Reshaping a minibinder against a Mumia acyl carrier protein

A surface that mixes opposite charges with exposed hydrocarbon poses an awkward problem for a binder. Charged groups give up water reluctantly and need partners in return, while the nonpolar patches between them need a close fit. The target here, an acyl carrier protein from Mumia, offers such a surface: a glutamate-rich helix with an exposed proline and leucine, and an arginine near each end.

The target sequence is: MQTPPPSVVDEIASIVDQIIPTRDDGALNPSSSFVDDLRMERPALGELALAIEERFGVRVPEEALAGTVGDVVALVERELASG

The starting design, a minibinder of 94 residues, is: SRRRRREIVRRIIAAFRELFDRLRINDDPELRASLDRFIRLAEAGSGGALQQGRRLLRALHRRAAAQSEEGYEIFVEYRDIIRDELEELRREDQ

Structure prediction before any mutation:
């Protein structure tokens, strides 16, 4: 089994930390829901999508942000691998 | 083609200018400088134009979101138009 480069998940976690401070939990894990767990509102979700697009060149539709950090990481990794 | 590229660039610039007007931010010197930088790179055919356009979108996002709910909704409308045109520019330059 070949592990994906750890930089994608680390980079997305860094972007999320820049957009929102984590107060009660310093760790971001792939099962975290952007909306339900991280409590991101629509402007923060929009900023996240644009930051990911700027960093990776991968368009993240707002619908993808209805899920978890892991869902978006997988989307980005898949798009980068298909290029 | 150079003609198609110029048309795409013209549409992006027009959309950015409309957005600046709608958000009432033409007086913001940092954002104006960022727009001017995009225009220079895009008209010169520079490979940096795409990244500068995305950078400008992100800066406009932050400004619009800080401004008001109405300002954010105006930004979202233009965001999608500009993102699509930036993708067209990317494909034309590839």

The binder meets the target with its third and fourth helices. Helix 3 runs along target residues P43 to E54, while helix 4 reaches target R42 at one end of the site and R59, in a loop, at the other. Every structure here is predicted, and every verdict on binding is computed from those structures rather than measured. Each variant is built on the running best and compared with it, and substitutions always refer to the binder.

Variant 1. If R54M, R62Y and E73V are engineered into this binder together, the target is predicted to find it a far looser partner. In the starting design, R54 on helix 3 forms a salt bridge with target E53 and lies against target E54, R62 rests on target E47, and E73 on helix 4 pairs with target R42. With all three charges gone, the binder has no reliable modelled placement. The loss cannot be assigned to any one substitution, and none is kept.

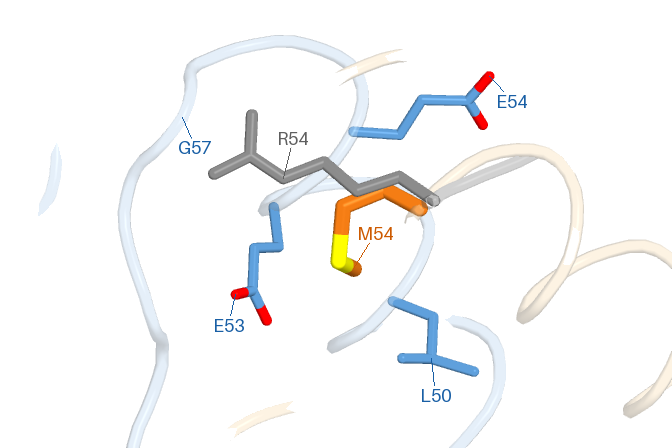
Binder substitution R54M beside target L50, E53, E54 and G57, with the old side chain in gray, the new one in orange and target residues in blue. Only one of the repeated predictions is pictured each time, with dashes for its possible hydrogen bonds; the discussion ignores those that don't recur across predictions.

Variant 2. R79S behaves in the prediction as a greatly improved binder. R79 on helix 4 lies against target L50, whereas serine only grazes it. A lost contact does not itself explain a gain, but a bulky, charged side chain may be a poor neighbor for this leucine, and shortening it may let the helices settle better. R79S is carried forward.

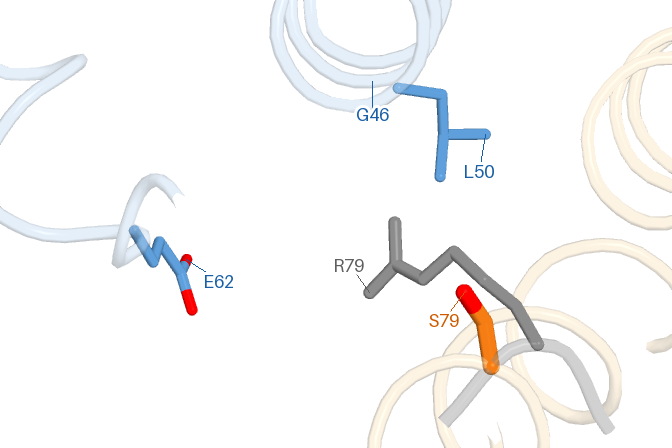
Binder substitution R79S with target G46, L50 and E62.

Variant 3. Given H61N, the model expects essentially unaltered binding. H61 on helix 3 hydrogen bonds to the backbone of target P43 and to E47, and touches both along with G46 and L50. The smaller asparagine keeps the backbone bond and the L50 contact. Elsewhere, binder R62 gains a salt bridge with target E47 and binder A65 meets target P43, while binder R58 and F75 lose packing against target E54 and L50, respectively. These changes seem to balance, and the running best keeps histidine.

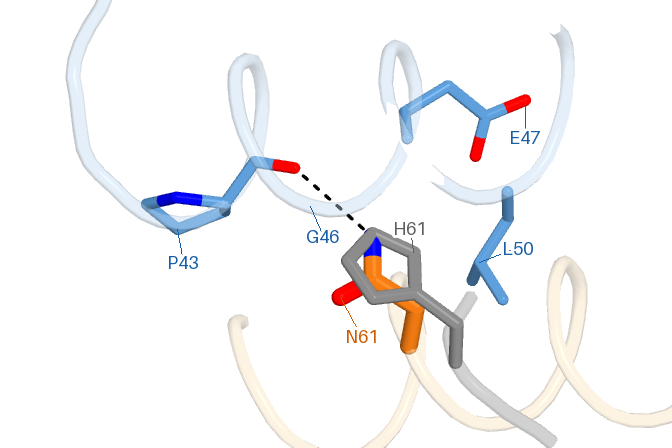
Binder substitution H61N with target P43, G46, E47 and L50.

Variant 4. V76Q is likely, relative to the running best, to be detrimental to binding. Position 76 on helix 4 only brushes target R42, whether it holds valine or glutamine, so the contacts do not explain the decline. Valine stays.

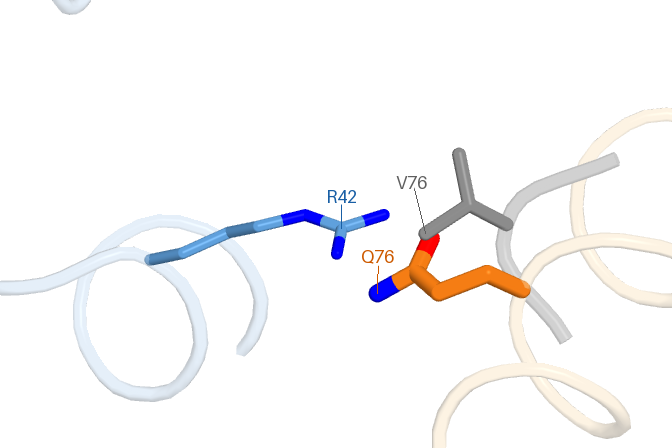
Binder substitution V76Q near target R42.

Variant 5. Against the running best, R58W likely loses on binding by a wide margin. R58 on helix 3 forms salt bridges with target E47 and E54 and lies across L50 and A51. With tryptophan, the model finds no convincing way to dock the binder. Arginine offers a flexible hydrocarbon stem and a positive tip, and a rigid, neutral ring probably cannot serve both the nonpolar patch and its flanking acids. R58 is retained.

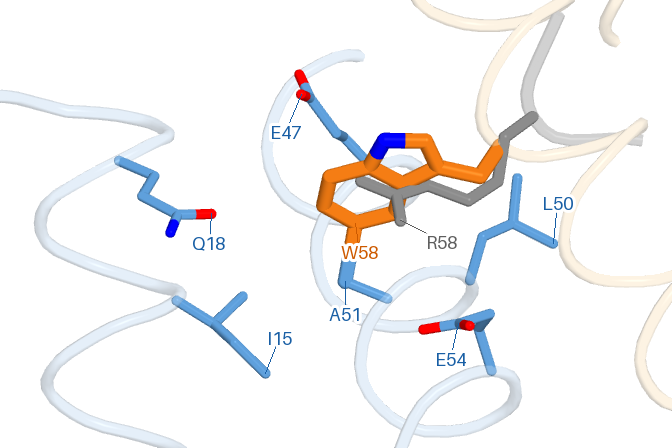
Binder substitution R58W with target I15, Q18, E47, L50, A51 and E54.

Variant 6. Once E73K is made, the binder is expected to grip the target far more loosely than the running best does. The salt bridge from E73 to target R42 disappears, and lysine finds no lasting partner. The reversal plausibly costs twice, removing an attraction and bringing a positive charge near an arginine. It is discarded.

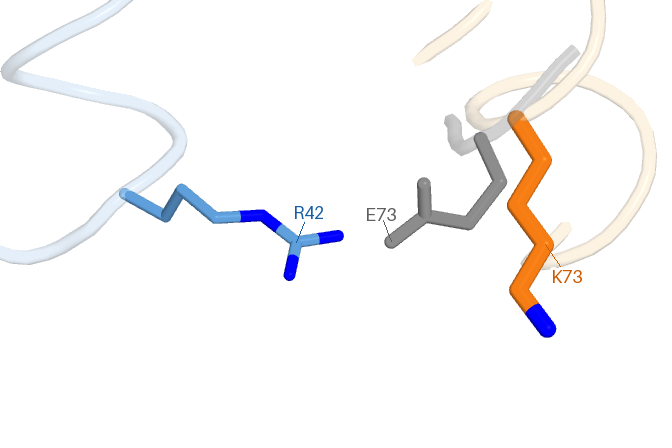
Binder substitution E73K near target R42.

Variant 7. With R54E engineered in, the target is predicted to find this binder a much looser partner. In the running best, binder R54 lies against target E53 and E54 without a salt bridge. With glutamate there, the modelled arrangement becomes uncertain. Repulsion from the two target acids is the likely cause, and the substitution is dropped.

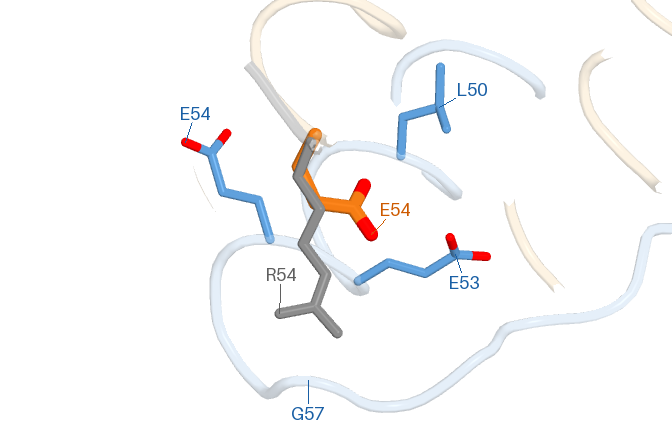
Binder substitution R54E with target L50, E53, E54 and G57.

Variant 8. Y72R behaves as a severely compromised binder in the model. Y72 on helix 4 rests against target R42 and P43, and the arginine variant yields no dependable complex. An aromatic face suits both a proline ring and an arginine side chain, so the substitution probably sacrifices that fit while setting like charges together. Tyrosine remains.

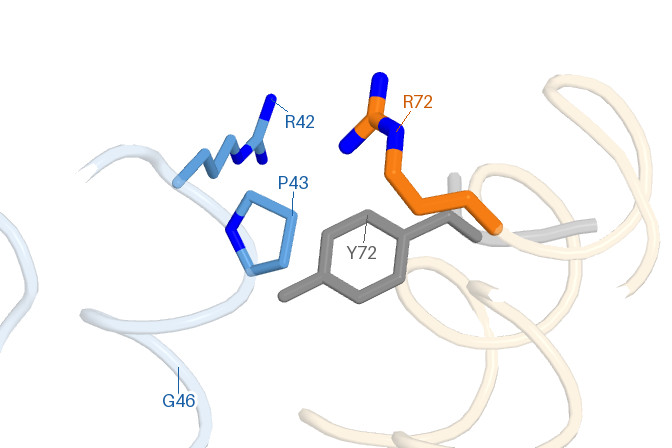
Binder substitution Y72R with target R42, P43 and G46.

Variant 9. Given E73D, the model expects binding to stay about the same. Aspartate is one methylene shorter than glutamate but still forms the salt bridge with target R42. Read alongside E73K, this suggests that charge matters more than reach here. The running best keeps E73.

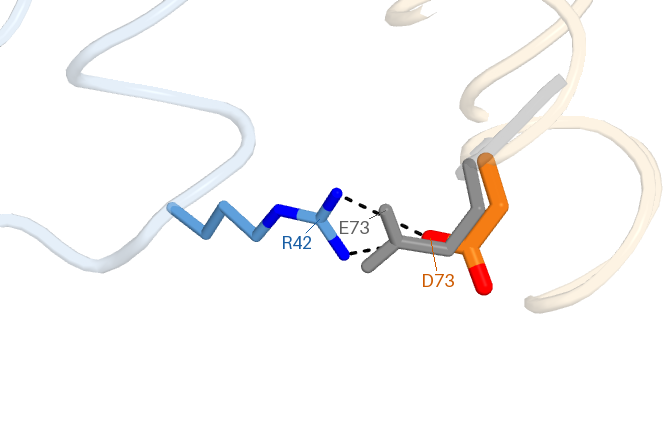
Binder substitution E73D near target R42.

Variant 10. R83N is likely to be strongly detrimental to binding. R83 on helix 4 forms a salt bridge with target E53 and lies against L50, E53 and R59, despite sharing the charge of the last. With asparagine, the binder cannot be placed with any assurance. A short, neutral amide presumably replaces neither the ion pair nor the long packing surface, and R83 stays.

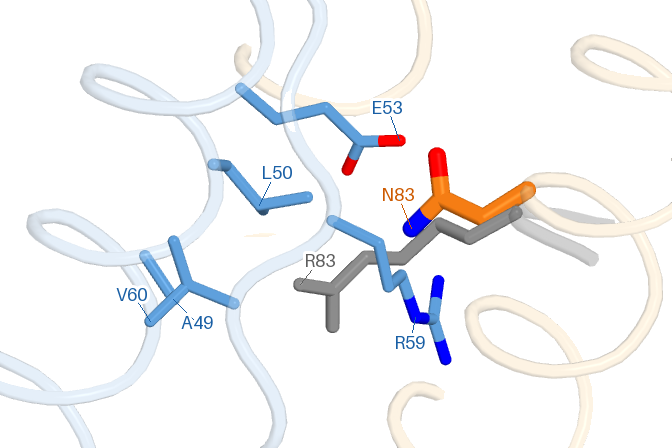
Binder substitution R83N with target A49, L50, E53, R59 and V60.

Variant 11. Against the running best, R83G likely loses heavily on binding. Glycine makes a backbone hydrogen bond with target R59, but the E53 salt bridge and the side-chain packing are gone. Glycine also tends to destabilize helices. Both replacements at position 83 remove the positive charge near target R59, so any relief seems small beside what arginine supplies. This one is also set aside.

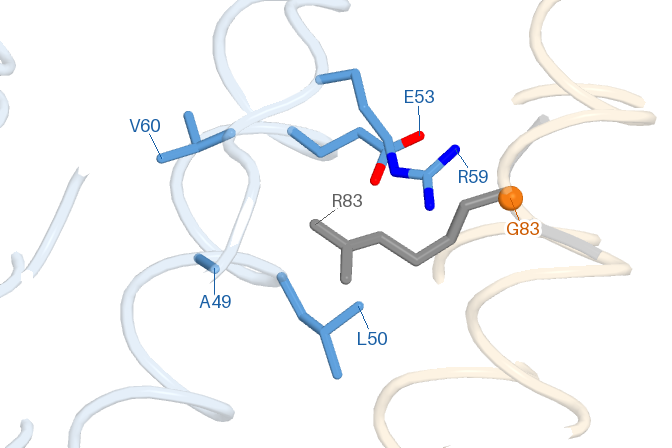
Binder substitution R83G with target A49, L50, E53, R59 and V60.

Variant 12. Once E87F is made, the binder is expected to grip the target more tightly than the running best does. E87 on helix 4 scarcely reaches target G57, whereas phenylalanine settles against V58 and R59 in the same loop. Binder R90 now touches target G57 and hydrogen bonds to its backbone, and binder R54 bonds to the backbone of target E53. The ring appears to turn a nearly idle position into useful packing, perhaps steadying this end of the interface. E87F joins R79S in the running best.

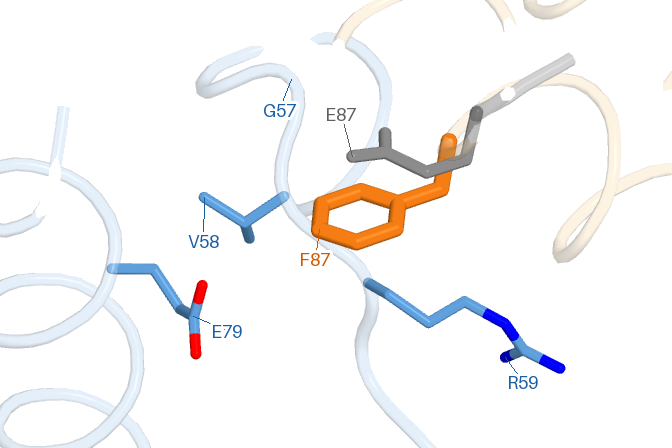
Binder substitution E87F with target G57, V58, R59 and E79.

Variant 13. If R58A is engineered into this binder, the target is predicted to find it a far looser partner. Alanine makes no persistent contact, giving up the salt bridges to target E47 and E54 and the cover over L50 and A51. Binder R54 also loses its bond to the target E53 backbone, although binder F87 picks up target G57. Since a small replacement fares badly just as a large one does, the arginine's own interactions probably matter, and it is kept.

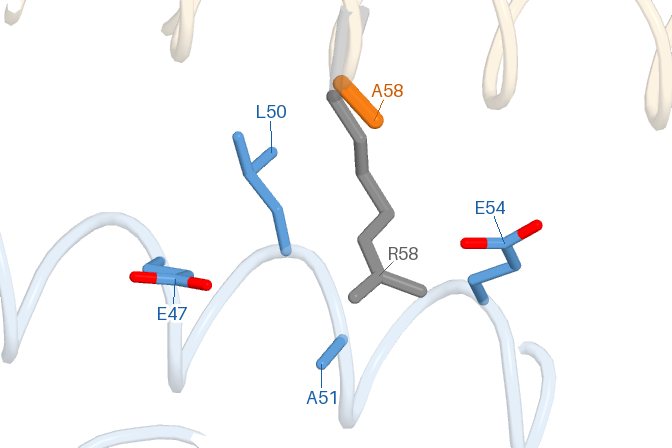
Binder substitution R58A with target E47, L50, A51 and E54.

Variant 14. R90Y behaves computationally as a weaker binder. Tyrosine at this helix 4 position still touches target G57 but lacks arginine's hydrogen bond to its backbone. The bond from binder R54 to the target E53 backbone also goes. This edge of the site seems to reward a well-placed hydrogen bond donor more than another ring, so R90 remains.

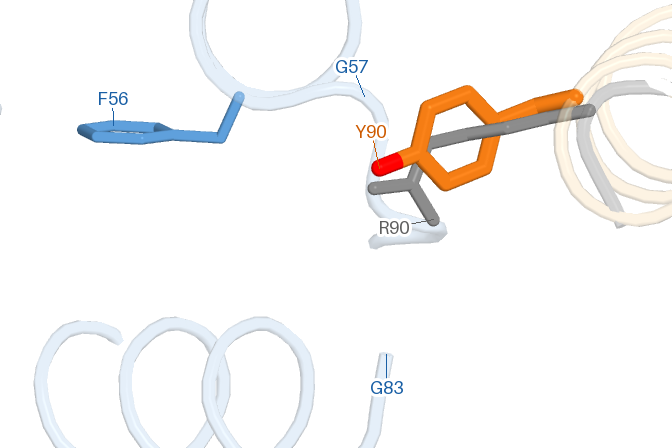
Binder substitution R90Y with target F56, G57 and G83.

Variant 15. Given R54M alone, the model expects roughly unaltered binding. Arginine bonds to the target E53 backbone and touches target E54 and G57, while methionine lies along target L50, E53 and E54. Binder Q51 gains a bond to the target E54 backbone, and binder Y72 and F87 gain contact with target P43 and E53, respectively. Salt bridges are lost from binder R58 to target E47 and from binder D80 to target R59. Position 54 apparently needs no positive charge, which hints that the loss in variant 1 involves its other substitutions, though the background has since changed. R54M is not adopted.

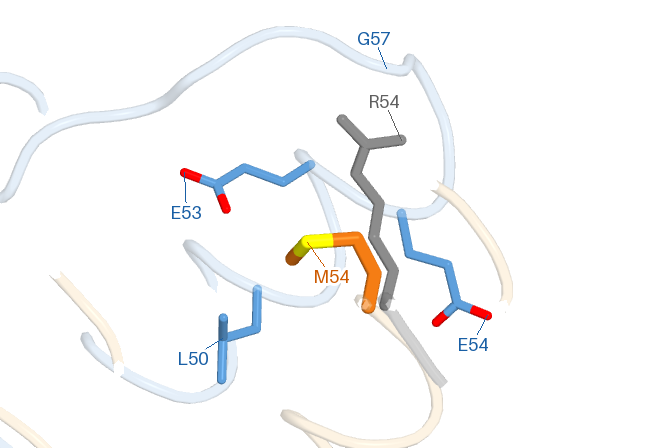
Binder substitution R54M with target L50, E53, E54 and G57.

Variant 16. The combination of R24G, R54Y and H61N is likely beneficial for binding relative to the running best. Position 24, in a binder loop, makes no stable target contact before or after. Y54 trades arginine's backbone bond for packing along target L50, E53 and E54. N61 keeps the bond to the target P43 backbone but sheds histidine's contacts with G46, E47 and L50. Binder A65 and Y72 close on target P43, and binder F87 reaches target G57. Meanwhile, binder R58 loses its salt bridge to target E47 and its contact with A51, and binder F75 leaves target L50. H61N alone is neutral in an earlier background and the other two are never isolated, so the credit belongs to the set. All three are carried forward.

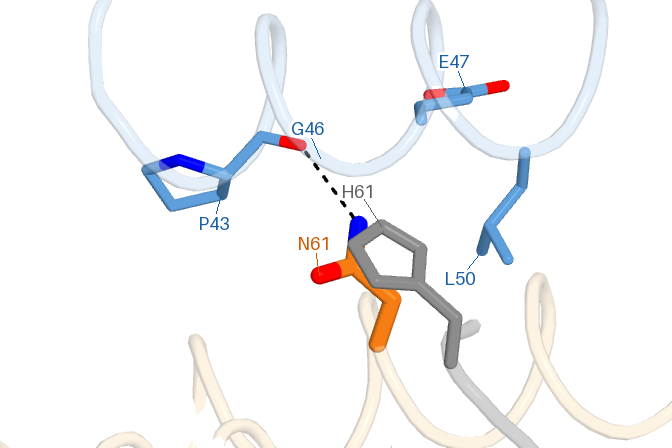
Binder substitution H61N with target P43, G46, E47 and L50.

Variant 16 is the best design overall, carrying R24G, R54Y, H61N, R79S and E87F. It is predicted to bind far better than the starting design, and its interface is modelled with confidence.

Its sequence is: SRRRRREIVRRIIAAFRELFDRLGINDDPELRASLDRFIRLAEAGSGGALQQGYRLLRALNRRAAAQSEEGYEIFVEYSDIIRDELFELRREDQ

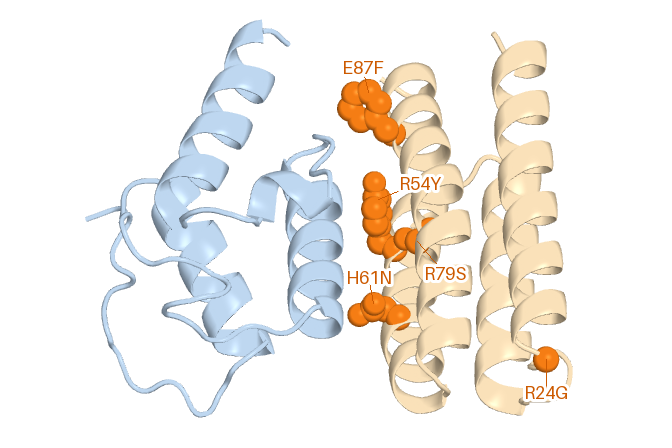
The whole final complex, with the target in pale blue, the binder in pale orange and side chains that differ from the start as orange spheres.

For this target, the predictions favor matched charges around a nonpolar center. Binder positions 58 and 83 call for arginines, which pair with target E54 and E53, respectively, while both cover target L50 alongside binder Y54 and L57. At one end, target R42 and P43 suit an aromatic residue at binder position 72 and an acid of either length at 73, with histidine or asparagine at 61 bonding to the P43 backbone. At the other, the target loop suits phenylalanine at binder position 87 and arginine at 90, while binder D80 and D84 pair with target R59, though those two acids are never varied.

The models also prefer a small serine to arginine at binder position 79, and accept methionine or, in combination, tyrosine at 54. They argue against an acid at 54, a positive charge at 72 or 73, glutamine at 76, tyrosine at 90, and giving up the arginine at either 58 or 83.